User: Which surface of mammalian peptidoglycan-recognition protein does this minibinder cover?

Target: LFQDAEGMHKTPLAIDILQGTAGECPDIVPRSSWGAQDTDCSKLPGPAKYVVIIHTGGRNCNETEECQIALRYIQSYHIEKMKFCDIAYNFLVGEDGKAYEGVGWDTEGAHTYGYNDIGLGIAFMGLFTDNPPNDAALKAAQDLIQCSVDKGYLDPDYLLVGHSDVVNTLSPAQALYDQIKTCPHFKH

Starting binder: MSLSKNERLEYQAQSYVLLLAAGGKKSLARLKADFKEMTPEEREEIKKLFPEQGGDAKMKEMLKDFFN

Backbone model:
């Protein structure tokens, strides 16, 4: 059989038989790797139907250590000052070209009223008013979204929106918003 | 390593937007308590950053007591 015989990263179960296809997500940095606090928060009730693209604001992190430091600060601030159960976002994407596990696929975010229980909030780390995320970050987000569909965490017919489409905010800022308008699943 | 003061303020401004966007279940008391820990200079910086981080004029008006 085609279980992890290819020497890919460990999967918890049957490996997807087709190389470079569904079932494996490239380069998602797990919570333990960036030093997340452990929490026990409300679970997503089923596959998400939306992807909500958000920005974190702040500096764009283009090195993994910078991204990890920012993640620890953001999580601590959300938990301790905002009284969220955990970091608000399901996943984040850095300009180091990596996806980062926020609360992940199984847990409700705290990013978007009306969407936290039906959507995956994916936040690009930085502020993208004048410049879009670099190509590595955009590719990481695309790969993460496809991986989410392939693993069954995201409905294949999902709709993609910018944060500003669904709440009164400037997030994800104009240059990033202009990029996501070109995505096939973007909800017009 | 630590984040610079400006970097922290940027994340704080976005977090205010998130708190309001998450459903308005968070009280203004949490925002006021966080603001109380800031210097007057930091409060002015937050006020300038708020629209860029996702706040709009309506949200800024809701928060005007914090900004004044």
């Amino acid at each position: 059989l085609f279980q992890d015989a290819e020497g890919m990263h460990k999967t918890p179960l049957a490996i997807d038989i087709l190389q470079g296809t569904a079932g494996e997500c490239p380069d998602i940095v797990p919570r333990s790797s960036w030093g997340a606090q452990d929490t026990d928060c409300s679970k997503l009730p089923g596959p998400a139907k939306y992807v909500v693209i958000i920005h974190t604001g702040g500096r764009n992190c283009n090195e993994t250590e910078e991204c990890q430091i920012a993640l620890r600060y953001i999580q601590s601030y959300h938990i301790e000052k905002m009284k969220f159960c955990d970091i608000a976002y399901n996943f984040l994407v850095g300009e180091d070209g990596k996806a980062y596990e926020g609360v992940g696929w199984d847990t409700e975010g705290a990013h978007t009223y009306g969407y936290n229980d039906i959507g995956l909030g994916i936040a690009f780390m930085g502020l993208f008013t004048d410049n879009p995320p670099n190509d590595a970050a955009l590719k990481a987000a695309q790969d993460l979204i496809q991986c989410s569909v392939d693993k069954g965490y995201l409905d294949p017919d999902y709709l993609l929106v910018g944060h500003s489409d669904v709440v009164n905010t400037l997030s994800p800022a104009q240059a990033l918003y202009d990029q996501i308008k070109t995505c096939p699943h973007f909800k017009h | 390593m630590s984040l610079s003061k400006n970097e922290r303020l940027e994340y704080q401004a976005q977090s205010y937007v998130l708190l309001l966007a998450a459903g308005g279940k968070k009280s203004l008391a949490r925002l006021k308590a966080d603001f109380k820990e800031m210097t007057p200079e930091e409060r002015e910086e937050i006020k300038k950053l708020f629209p860029e981080q996702g706040g709009d004029a309506k949200m800024k008006e809701m928060l005007k007591d914090f900004f004044n």

Advisor: It covers the target's helical stretch from I69 to M82 and the loops around G57, F84, H111 and N168. The binder's first helix supplies most of the contacts. Structures and outcomes here are computed rather than measured, with each replacement's effect inferred from how a model rates the predicted interface.

User: Taking the start as the reference, what does D56S do?

Advisor: This mutant is expected to be a much stronger binder and becomes the reference. In a binder loop, aspartate rests against target N168, whereas serine hydrogen-bonds to it. Binder K58 also reaches N168, so a small neutral hydroxyl may fit better beside that amide.

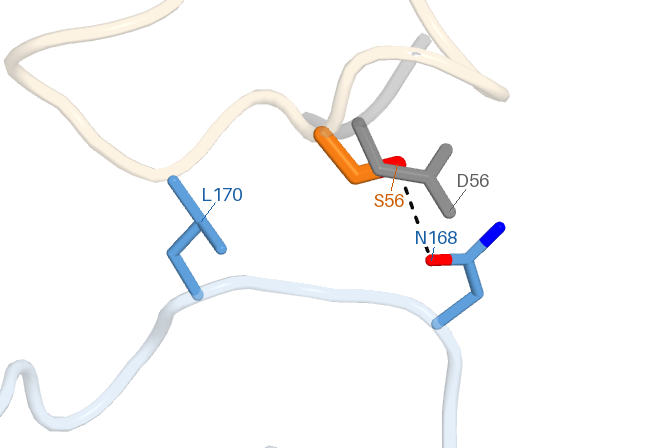
D56S is shown with the old side chain gray, the new one orange, and target N168 and L170 blue. Here and below, any dashes link polar atoms that lie close in one sampled model; the text counts only contacts that most of the models share.

User: What about R8Y/Q53N?

Advisor: A weaker binder is expected, so the reference stays. Position 8, in the first helix, meets target Y73 either way. In the third helix, Q53 hydrogen-bonds to target H55 and G58, while asparagine finds no lasting contact, perhaps because it is one carbon shorter.

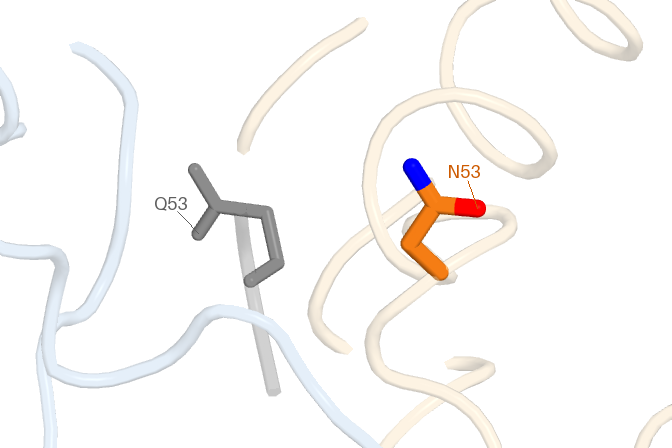
Q53N is shown with the old binder laid onto the new pose and no target residue near enough to draw.

User: And M1Y/R8K?

Advisor: It is expected to be a much stronger binder, and both replacements carry forward. The terminal methionine has no stable partner, but tyrosine lies against target R59, E66 and I69. Lysine keeps arginine's contact with target Y73. The ring's added coverage may help, though neither replacement is tested alone.

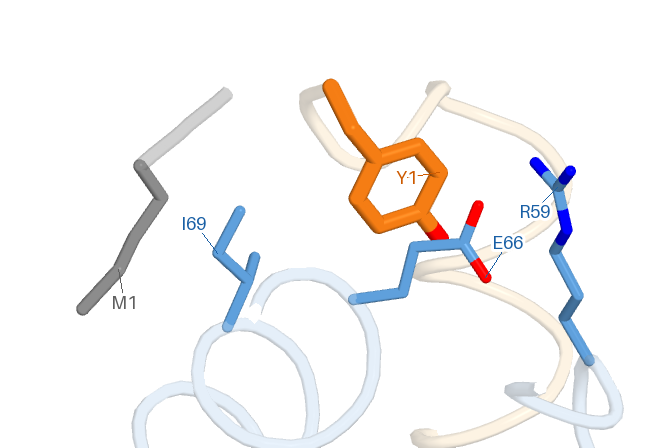
M1Y appears with target R59, E66 and I69, the old binder overlaid on the new pose.

User: How does Y11L fare?

Advisor: Expect a much weaker binder. From the first helix, Y11 nestles among target G57, G58, A70, Y73 and I74. Leucine reaches only target Y73, I74 and Y77, and the binder shifts. The aromatic ring seems to bridge the target's loop and helix in a way leucine cannot.

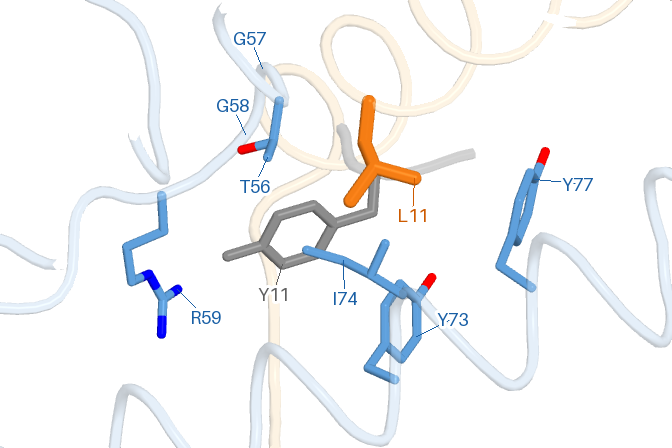
Y11L appears with target T56 through R59, Y73, I74 and Y77.

User: What happens with Y1M/L19A?

Advisor: This mutant is also expected to be a much weaker binder. Methionine only grazes target E65 and I69, giving up tyrosine's broader contact. In the first helix, L19 sits against target M82 and F84, which alanine hardly reaches. Either loss of packing could contribute.

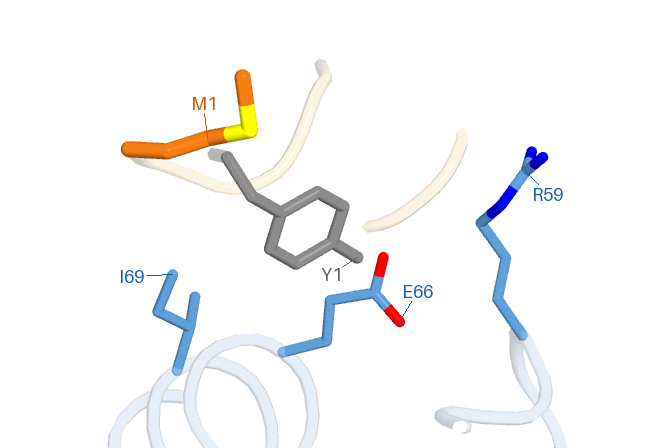
Y1M is shown beside target R59, E66 and I69.

User: And Y11L/Y16D/A21M?

Advisor: The prediction is a much weaker binder. In the reference's first helix, Y11 bridges the target's loop and helix, Y16 covers target Y77 and M82, and A21 touches target V167. The mutant cannot be placed reliably, so its contacts offer no explanation, although Y11L is already unfavorable alone.

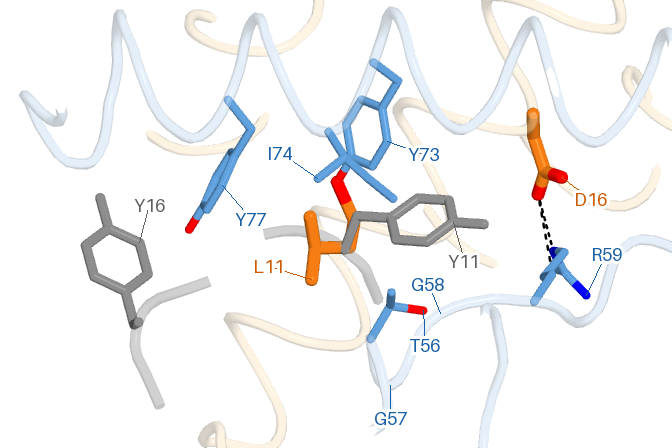
Y11L and Y16D appear with target T56 through R59, Y73, I74 and Y77.

User: What does Y1M/L19A/R30I give?

Advisor: It is expected to be a stronger binder, and all three replacements enter the reference. In the second helix, R30 contacts target K83, while isoleucine contacts both K83 and M82. Binder L31 also reaches M82, M1 meets target E66 and I69, and A19 remains marginal.

Since Y1M/L19A alone fares much worse, R30I makes the difference. It plausibly adds hydrophobic cover for target M82 and removes a positive charge beside K83.

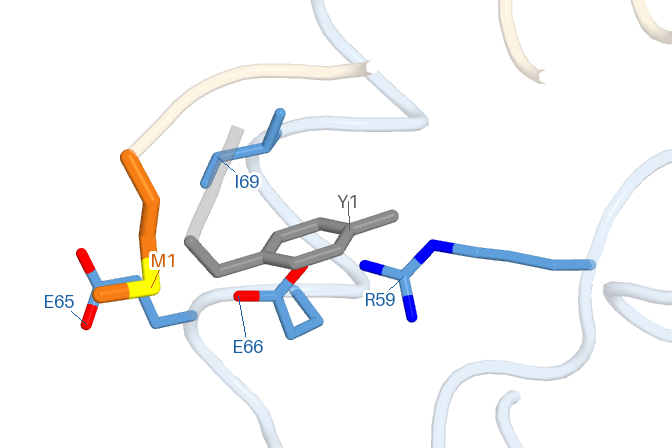
Y1M is shown with target R59, E65, E66 and I69.

User: How about Q12H/D34A?

Advisor: Predicted binding is about the same, so the reference stays. Histidine in the first helix preserves glutamine's hydrogen bond to target Y73. Alanine in the second loses aspartate's bond to target Y77 and contact with K81, but binder Y16 gains a bond to Y77, possibly compensating.

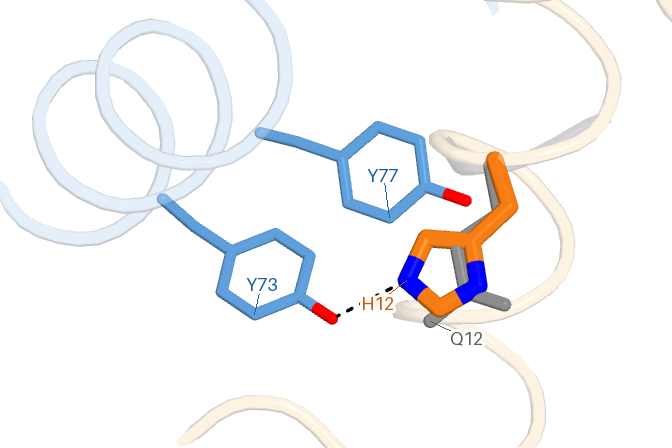
Q12H appears beside target Y73 and Y77.

User: What does A21L do?

Advisor: A much weaker binder is expected. Both residues touch target V167, but leucine loses alanine's backbone-to-backbone hydrogen bond with target Y113. The bond between binder S56 and target N168 also disappears. The extra bulk probably holds this end of the helix too far out.

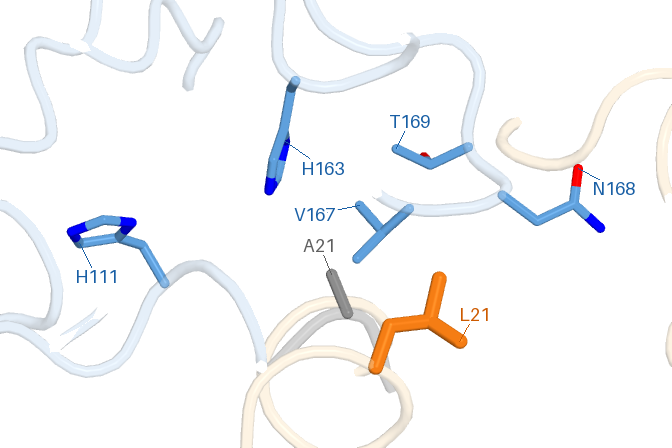
A21L is shown with target H111, H163, V167, N168 and T169.

User: And Y11A/D34F/G54Q?

Advisor: This one is expected to be a much weaker binder. Alanine only skims target T56 through G58, vacating the space tyrosine fills, and phenylalanine loses the hydrogen bond to target Y77. Binder G54, in a loop, bonds through its backbone to target T169 and L170, while glutamine merely brushes N168. The binder shifts, and the cost cannot be assigned to one replacement.

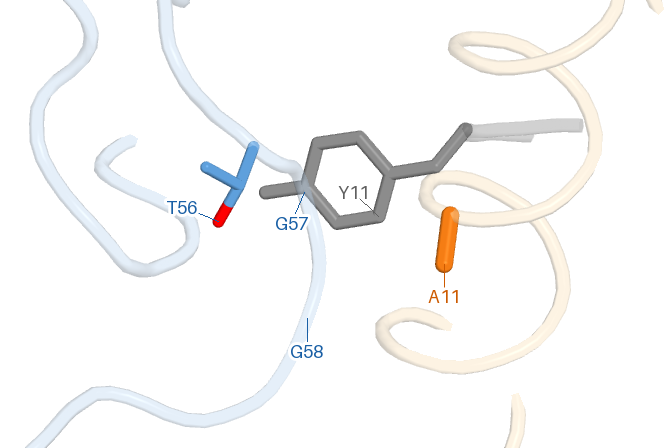
Y11A appears with target T56, G57 and G58, the old binder overlaid on the new pose.

User: What comes of Q12R/Q14G/L28V?

Advisor: It is expected to bind about as well as the reference, which is kept. Arginine hydrogen-bonds to target Y77 instead of Y73. Glycine, in the first helix, gives up Q14's bonds to target H55 and Y89, and position 28 in the second helix has no consistent contact either way. Those bonds may be dispensable, or their loss offset.

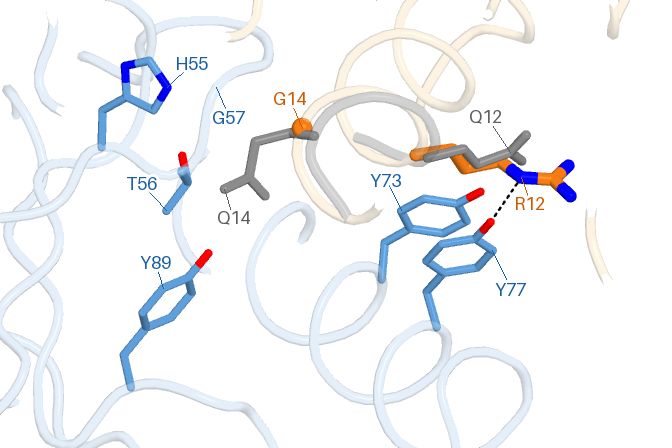
Q12R and Q14G appear with target H55, T56, G57, Y73, Y77 and Y89.

User: How does D34F/G54M compare?

Advisor: Expect a much weaker binder. Phenylalanine stays against target K81 and M82 but cannot hydrogen-bond to Y77. Methionine loses glycine's backbone bonds to target T169 and L170. Glycine may permit a close approach that side chains obstruct, though both position 54 mutants also carry D34F, leaving the cause uncertain.

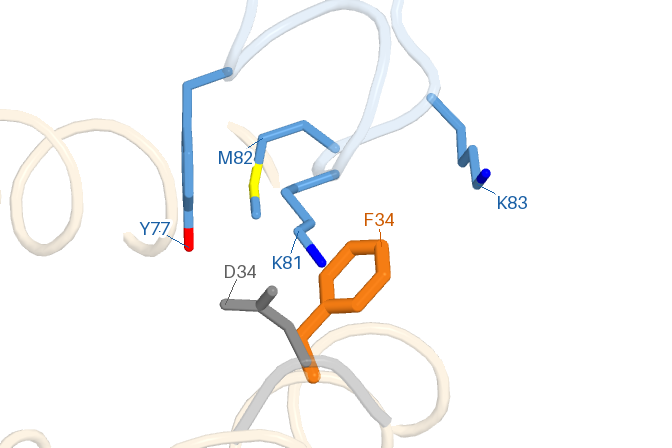
D34F is shown with target Y77, K81, M82 and K83.

User: And L3I/Q53N?

Advisor: The mutant is expected to be a much weaker binder. In the binder's opening loop, isoleucine retains leucine's contacts with target I69 and Y73. Asparagine again loses the bonds to target H55 and G58, making it the likelier cause, though it is never tested alone.

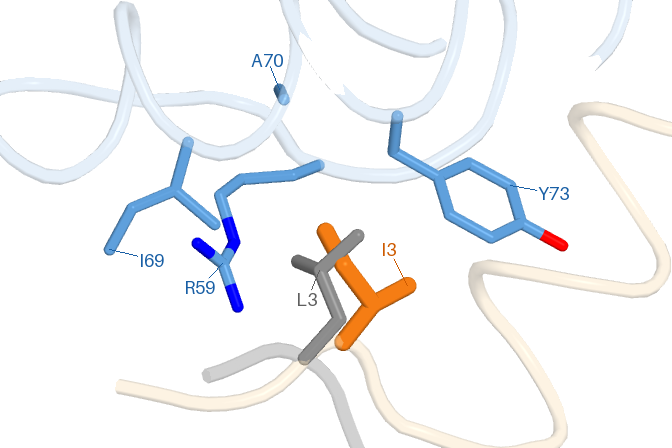
L3I appears with target R59, I69, A70 and Y73.

User: What about K8I/Q53Y?

Advisor: A much weaker binder is predicted here too. Isoleucine still meets target Y73. Tyrosine touches target G57 and keeps the bond to G58, but loses the one to H55, while binder Y11 loses its bond to target R59. A ring may fit this loop poorly, but K8I could also contribute.

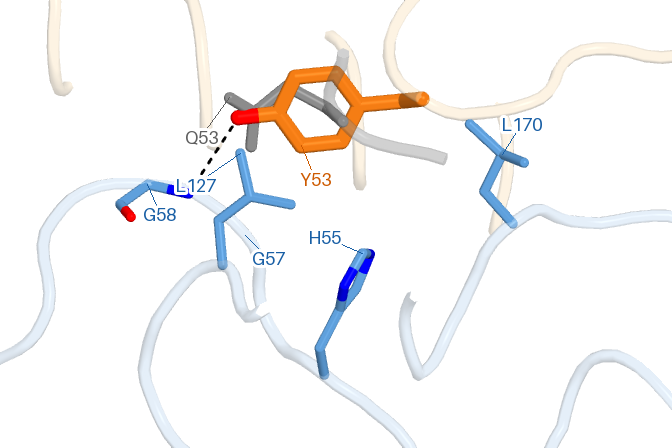
Q53Y is shown with target H55, G57, G58, L127 and L170.

User: What does S15E/E52Y do?

Advisor: It is expected to be a much weaker binder. In the first helix, glutamate keeps serine's contacts with target Y77 and M82 and adds a hydrogen bond to H78. Position 52, in the third helix, only grazes target L127 either way. These contacts do not explain the drop, though binder Q12 and Q14 lose hydrogen bonds, and burying a charge could be costly.

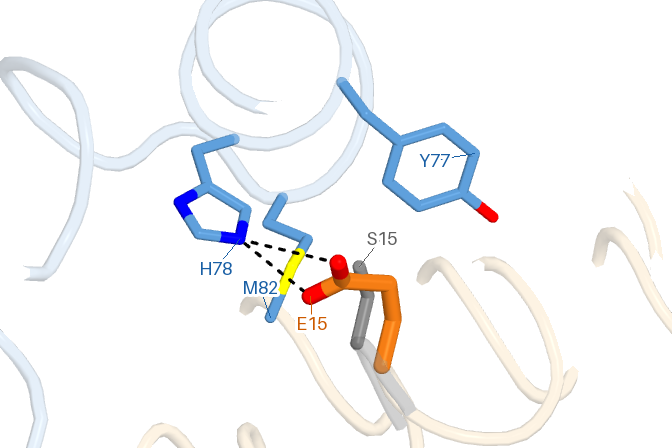
S15E appears with target Y77, H78 and M82.

User: And A19V?

Advisor: Expected binding is essentially unchanged, so alanine stays. Valine rests against target M82 and F84, which alanine scarcely reaches, but that added contact brings no clear benefit.

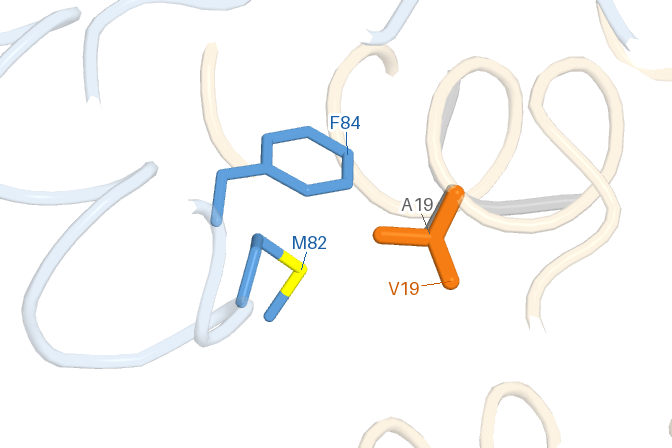
A19V is shown beside target M82 and F84.

User: Which design comes out best overall?

Advisor: The one carrying R8K/L19A/R30I/D56S, expected to be a much stronger binder than the start: MSLSKNEKLEYQAQSYVLALAAGGKKSLAILKADFKEMTPEEREEIKKLFPEQGGSAKMKEMLKDFFN

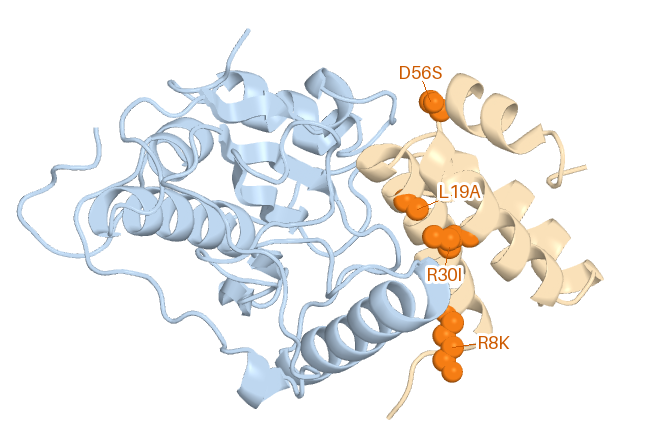
The final complex shows the target in pale blue, the binder in pale orange, and side chains differing from the start as orange spheres.

User: What does this target want from a binder?

Advisor: The predictions most clearly favor tyrosine at binder position 11, spanning target G57 to I74, and a small alanine at 21, where the backbone meets target Y113. They also favor serine at 56, bonding to target N168, and hydrophobic isoleucine at 30, beside target M82 and K83. Combined replacements suggest, less firmly, keeping glutamine at 53 and glycine at 54 for their hydrogen bonds to the target's loops.

Binder positions 12 and 14 appear more tolerant in the combinations tried, and 19 accepts alanine or valine once I30 is present. The predictions argue against shrinking position 11 or enlarging 21 and, more tentatively, against asparagine or tyrosine at 53, long side chains at 54, phenylalanine at 34 and glutamate at 15.